# Shaping a minibinder against a SnoaL-like domain

We start with a 68-residue minibinder that lays its second helix across a SnoaL-like domain protein from Thermaceae, with its third helix resting on a neighboring loop. Nothing here has been assayed: the structures and all effects on binding are a model's predictions.

Target: MTRARYEAYIRRFNAQDLSVFEEFLWPEVRVLNGTLELLGREAMQAHYARIWRTFRETLEIERWVGDGEGVAVQMRAHFEALRDDPASPFGPVAAGERFEFEGLVLYRVQDGRFTEIRVAYNRFTHTDREGRKRELGIPH

Starting design: SPEDEAERRRLIEEMARALGRYPASIDSSDNPLERYFEYRYALRSFRRLIDEGDFARARQVIDYLAAQ

Computed backbone of the complex, before any changes:
């Protein structure tokens, strides 16, 4: 996995293009994120389709290390609620609320596709519509 | 407090009733996996809100599921 190919993945992710998972994931990919475990591309697509129904999500790469077998990134993710959602993965939200993830993401790679994705949290924060911030525990 | 504990029990009962619609909601959905994740998120959020004593937001979760 080259940095250029990984950045292409991130651009399509940031465009909320659900078809990106067909190109970049093995059919039986494992995703581990807190207590959430996703098995397979269809589960990954369904999970993000539900998130992106409510949130605009934007990933930023702060540090990158990668080769043909793996990628490790220091990542920041921004979530903005575009509508109210009582069943969001972060609890009930109102339009305009924001969340930020800071942490590490580790990918295993085979033939330019992810076989495993692991998310480790350094920080997860919530910002209300008035700009008040608080730290949260792991959302999943 | 005894009042808080009584409210927790009442909200848990209401949530259990809302969750009782889960199998039918999944079976009739055009997007069963998305519906499954929606219930999974709601259950986890409800547990956290009850533990924190945020009963107003816990009720929001219940009301949403009951309306589905």
């Amino acid at each position: 996995m080259t940095r250029a190919r990984y950045e292409a993945y991130i651009r399509r992710f940031n465009a909320q293009d659900l078809s990106v998972f067909e190109e970049f994931l093995w059919p039986e990919v494992r995703v581990l994120n807190g207590t959430l475990e996703l098995l397979g591309r269809e589960a990954m697509q369904a999970h993000y389709a539900r998130i992106w129904r409510t949130f605009r999500e934007t990933l930023e790469i702060e540090r990158w290390v990668g080769d043909g077998e793996g990628v490790a990134v220091q990542m920041r993710a921004h979530f903005e609620a575009l509508r109210d959602d009582p069943a969001s993965p972060f609890g009930p939200v109102a339009a305009g609320e924001r969340f930020e993830f800071e942490g590490l993401v580790l990918y295993r790679v085979q033939d330019g596709r992810f076989t495993e994705i692991r998310v480790a949290y350094n920080r997860f924060t919530h910002t209300d519509r008035e700009g008040r911030k608080r730290e949260l525990g792991i959302p999943h | 407090s005894p009042e808080d504990e009584a409210e927790r029990r009442r909200l848990i009962e209401e949530m259990a009733r809302a969750l009782g619609r889960y199998p039918a909601s999944i079976d009739s959905s055009d997007n069963p996996l998305e519906r499954y994740f929606e219930y999974r998120y709601a259950l986890r959020s409800f547990r956290r809100l009850i533990d924190e004593g945020d009963f107003a937001r816990a009720r929001q979760v219940i009301d949403y599921l009951a309306a589905q």

The binder's Phe37 and Tyr41 sit near the target's His47, while its Glu34 and Glu38 pair with target arginines. Each design makes swaps in the best binder so far, which we call the reference.

## 1. Positions 38, 40 and 57

We swap glutamate 38 to leucine, arginine 40 to glutamine and arginine 57 to lysine. Glu38 forms a salt bridge with target Arg50, and the arginines hydrogen-bond to the target backbone at Thr35 and Pro92.

The design scores far below the reference, and the model cannot place it reliably. Losing the salt bridge is one plausible cause.

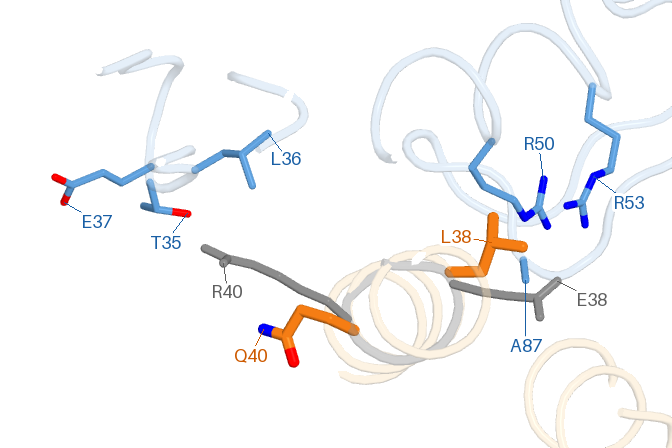
Arginine 40 to glutamine and glutamate 38 to leucine (old side chains gray, new orange), overlaid on the earlier pose beside target Thr35, Leu36 and Arg50 (blue). In every panel, a dashed line is a polar contact in that particular model; only those that persist from model to model count as bonds in the text.

## 2. Positions 37, 44 and 57

Next come phenylalanine 37 to isoleucine, arginine 44 to valine and arginine 57 to methionine. Phe37 nestles among target Leu38, Ala43, Ala46 and His47. Arg44 hydrogen-bonds to target Thr35 and His140, and Arg57 to target Pro92.

Predicted binding is much weaker, with no dependable pose. The shorter, branched side chains may leave gaps and destabilize helix 2.

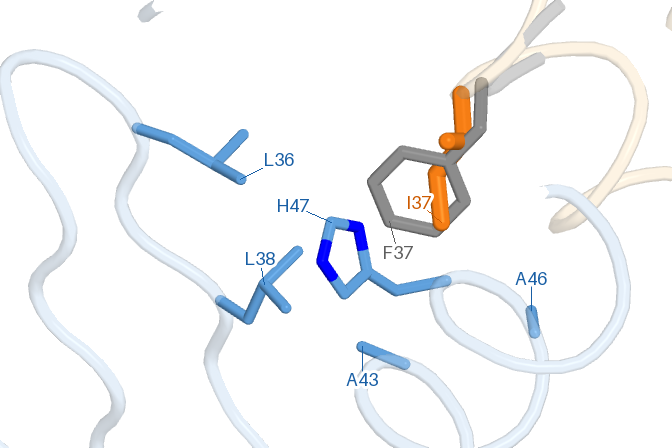
Phenylalanine 37 to isoleucine, near target Leu38, Ala46 and His47.

## 3. Positions 34 and 60

Here we swap glutamate 34 to aspartate and glutamine 60 to serine. Glu34 pairs with target Arg53, while Gln60 only grazes target Pro86 and Pro92.

The pair is computed to be very unfavorable, and placement is uncertain. Aspartate keeps the charge, so side-chain length may matter at either position.

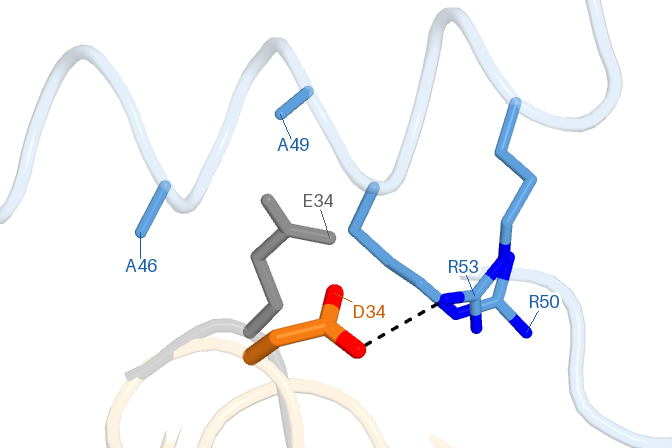
Glutamate 34 to aspartate, beside target Arg50 and Arg53.

## 4. Positions 38, 44 and 48

This design takes glutamate 38 to threonine, arginine 44 to glutamine and arginine 48 to leucine. On the target, the first holds Arg50, the second bonds to Thr35 and His140, and the third skims Phe90.

It scores far lower and finds no clear docking position. Polar anchors at both ends of the interface may be weakened together.

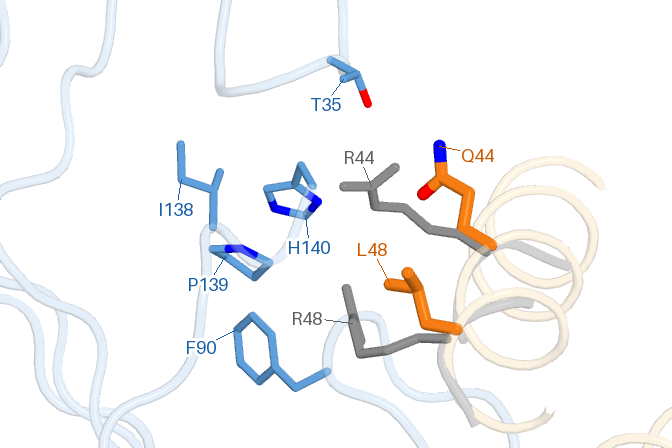
Arginine 44 to glutamine and arginine 48 to leucine, overlaid on the earlier pose near target Phe90 and His140.

## 5. Positions 32 and 60

Now consider proline 32 to glycine and glutamine 60 to glutamate. Pro32 has no lasting target contact, and Gln60 only glancing ones.

Predicted binding is weaker and the pose unresolved. The contacts do not explain this.

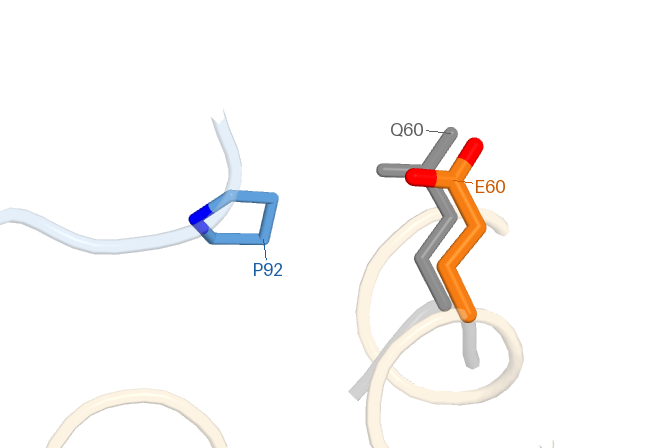
Glutamine 60 to glutamate, beside target Pro92.

## 6. Position 45

We swap serine 45 to asparagine. The serine hydrogen-bonds to the target loop through the backbone of Gly91.

This design scores above the reference and replaces it. Asn45 bonds to the backbone of target Pro86 and Ser88 and lies against Gly91 and Pro92. Its longer amide side chain seems to grip more of the loop, outweighing some packing lost elsewhere.

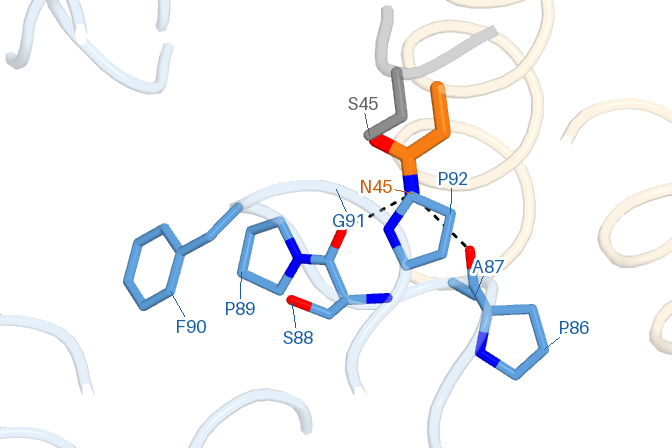
Serine 45 to asparagine, with the target loop from Pro86 to Pro92.

## 7. Positions 37, 38 and 41

The swaps are phenylalanine 37 to isoleucine, glutamate 38 to alanine and tyrosine 41 to phenylalanine. The originals cover the target helix around His47 and Arg50, with the tyrosine hydrogen-bonding to that histidine.

Together they are predicted to impair binding. The binder shifts, the new residues make little or no contact, and Arg44 leaves target His140. Trimming this much probably removes what holds helix 2 in register.

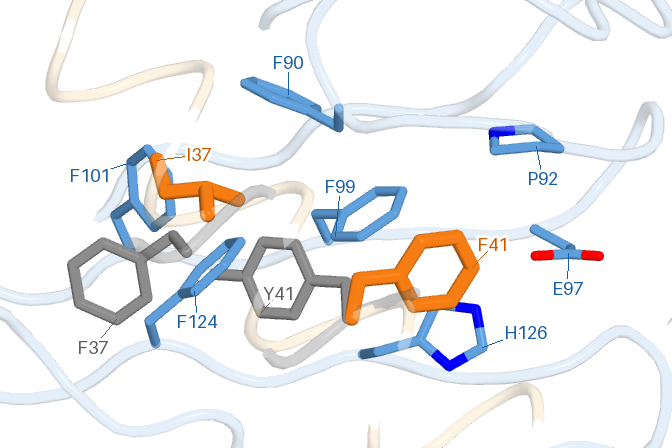
Tyrosine 41 to phenylalanine and phenylalanine 37 to isoleucine, with the old binder overlaid on the new pose near target Phe90, Pro92 and Phe99.

## 8. Positions 33, 37 and 40

We try leucine 33 to proline, phenylalanine 37 to methionine and arginine 40 to tyrosine. Leu33 rests on target Glu42 and Ala46, Phe37 covers the adjacent patch, and Arg40 brushes target Leu36.

Predicted binding is far weaker, and no convincing pose emerges. Proline may distort the start of the helix, and methionine may substitute poorly for a flat ring.

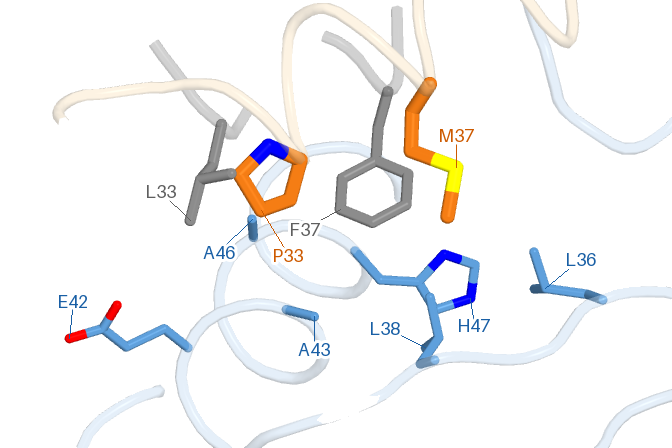
Phenylalanine 37 to methionine and leucine 33 to proline, near target Glu42, Ala46 and His47.

## 9. Positions 44 and 64

Next are arginine 44 to asparagine and tyrosine 64 to arginine. Arg44 bonds to the backbone of target Pro139 and His140, and Tyr64 covers target Pro86 and Ala87.

The design scores far below the reference. Both replacements keep their packing partners, but Asn44 lacks the backbone bonds, and Phe37 loses target His47. Those losses may outweigh new bonds from the binder's Arg40 and Asn45.

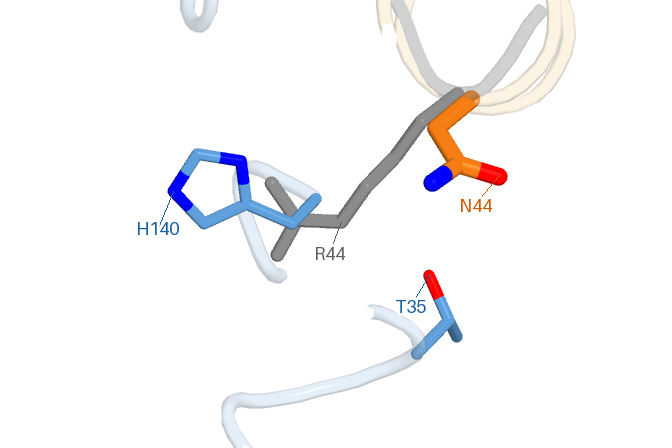
Arginine 44 to asparagine, with the old binder overlaid on the new pose near target Thr35 and His140.

## 10. Positions 34 and 38

We swap glutamate 34 to aspartate and glutamate 38 to lysine. Both glutamates pair with target Arg53, and Glu38 also with target Arg50.

The change is computed to be unfavorable. Asp34 keeps its salt bridge, but Lys38 makes only faint contact, probably because it brings positive charge toward the arginines.

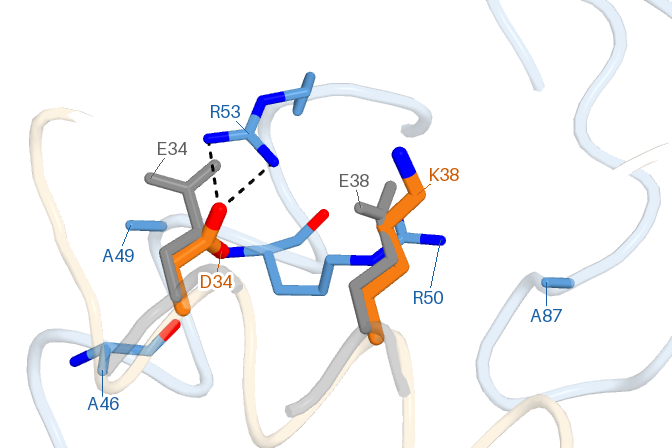
Glutamate 34 to aspartate and glutamate 38 to lysine, beside target Arg50 and Arg53.

## 11. Positions 38 and 44

Here glutamate 38 to lysine accompanies arginine 44 to leucine. Glu38 holds the target's arginine pair, and Arg44 the backbone at the target's C-terminal end.

Predicted binding is much weaker, with no trustworthy placement. Charge repulsion may be compounded by leucine's inability to form side-chain hydrogen bonds.

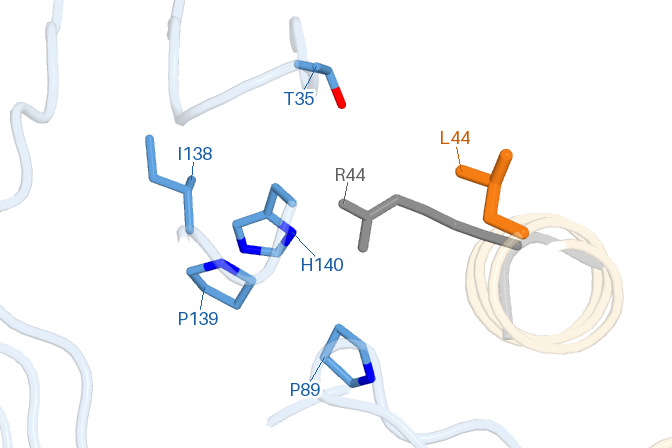
Arginine 44 to leucine, overlaid on the earlier pose near target Pro139 and His140.

## 12. Positions 41 and 42

Now we take tyrosine 41 to tryptophan and alanine 42 to leucine. Tyr41 bonds to target His47 and leans on Arg50 and Pro89, while Ala42 scarcely reaches target Ala87.

Predicted binding is stronger, so both swaps join the reference. Trp41 gives up the hydrogen bond but spreads across target His47, Arg50, Ile51, Ser88 and Pro89, and Leu42 settles against target Ala87. Fuller packing between the target's helix and loop is the likely gain, though we cannot divide the credit.

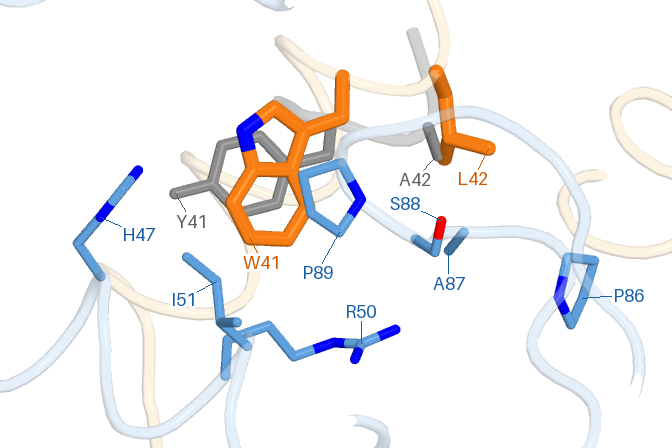
Tyrosine 41 to tryptophan and alanine 42 to leucine, near target His47, Ile51, Ala87 and Pro89.

## 13. Positions 23, 44 and 61

The swaps are proline 23 to arginine, arginine 44 to histidine and valine 61 to isoleucine. Pro23, in helix 1, has no regular target partner. Arg44 bonds to the target backbone from Ile138 to His140, and Val61 touches target Pro92.

This design scores far above the reference, and all three swaps carry forward. His44 keeps a backbone bond to target Pro139 and fits against that proline and His140. Ile61 stays on target Pro92, Arg23 remains unengaged, and Phe37 and Arg40 gain contact with target Leu36. A snugger fit is plausible, but no swap is tested alone.

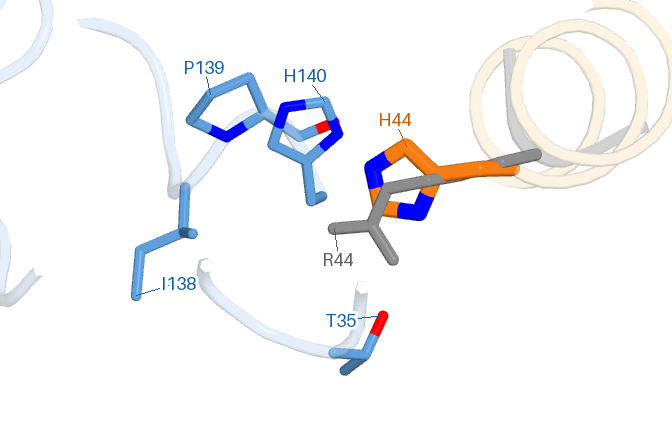
Arginine 44 to histidine, beside target Ile138, Pro139 and His140.

## 14. Positions 34 and 38

We try glutamate 34 to valine and glutamate 38 to arginine. These glutamates form salt bridges with target Arg53 and Arg50, respectively.

The pair is predicted to impair binding severely. The binder docks differently, with Val34 out of contact and Arg38 at target Pro89 and Phe90. The acids apparently help orient the helix.

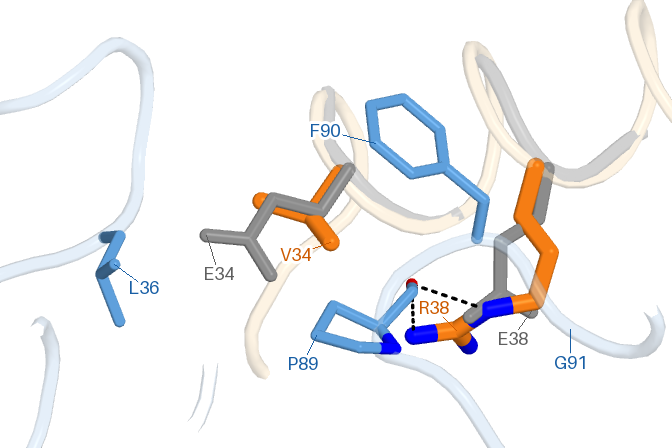
Glutamate 38 to arginine and glutamate 34 to valine, with the old binder overlaid on the new pose near target Pro89 and Phe90.

## 15. Positions 34, 41 and 52

This design combines glutamate 34 to glutamine, tryptophan 41 to phenylalanine and glutamate 52 to leucine. The glutamates pair with target Arg53 and Arg134, and Trp41 spans the target's helix and loop.

It scores far lower. Both salt bridges vanish, and Phe41 misses target Ile51 and Ser88. Lost charge pairing and thinner packing could each contribute.

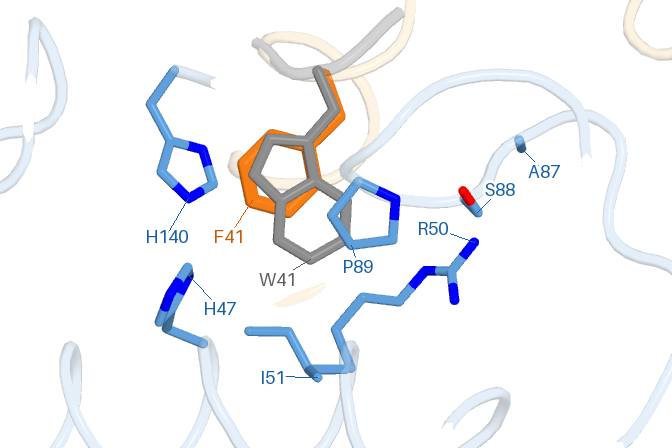
Tryptophan 41 to phenylalanine, near target His47, Ile51 and Ser88.

## 16. Position 45

We swap asparagine 45 to glycine. Asn45 now bonds to the backbone of target Pro89 and lies against Phe90 and Gly91.

Predicted binding is far weaker. Gly45 makes no persistent contact, so the cost probably comes from releasing the loop, and perhaps from a floppier helix.

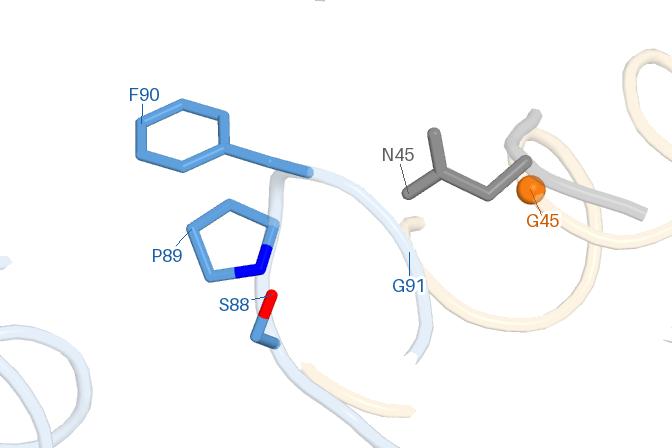
Asparagine 45 to glycine, beside target Pro89, Phe90 and Gly91.

## 17. Position 64

Here we swap tyrosine 64 to lysine. This helix 3 ring rests on target Pro86 and Ala87.

The swap is computed to be highly unfavorable, leaving the pose in doubt. A flexible, charged chain probably covers that nonpolar surface poorly.

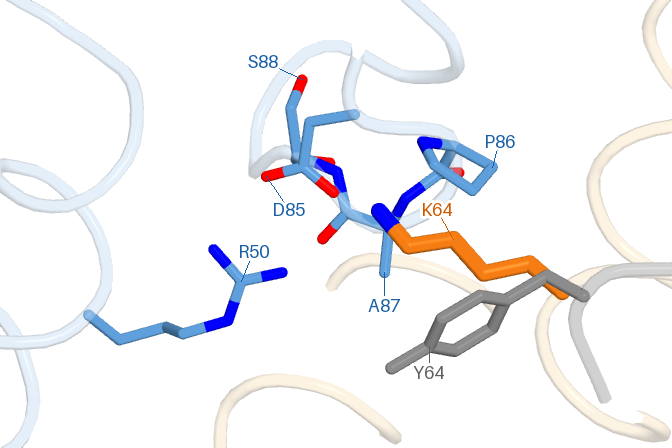
Tyrosine 64 to lysine, overlaid on the earlier pose near target Pro86 and Ala87.

## What this target wants

The best overall is design 13, which scores far above the start and has a confidently predicted interface. It carries Arg23, Trp41, Leu42, His44, Asn45 and Ile61.

Final design: SPEDEAERRRLIEEMARALGRYRASIDSSDNPLERYFEYRWLLHNFRRLIDEGDFARARQIIDYLAAQ

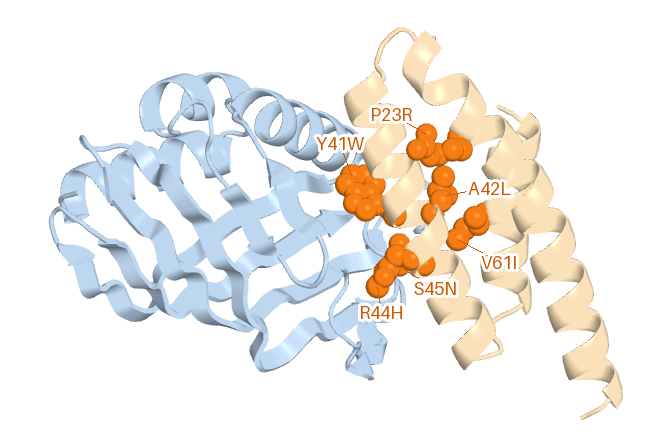
The final complex, with the target pale blue, the binder pale orange and side chains that differ from the start as orange spheres.

The predictions favor a helix with an aromatic center: Phe37 on the target's Leu36, Leu38 and nearby alanines, and Trp41 between the target's helix and loop, with Leu42 alongside. They favor glutamates at binder positions 34 and 38, facing target Arg53 and Arg50, and possibly at 52, facing target Arg134.

Exposed target backbone appears to want hydrogen-bond donors that also pack closely, such as the binder's His44 and Asn45. The target loop's prolines suit nonpolar cover from the binder's Ile61 and Tyr64. Only positions 45 and 64 are tested singly, so the other preferences are less certain.

The same predictions argue against removing or reversing the acidic charges, shrinking the central rings, or placing glycine at 45 or a positive side chain at 64.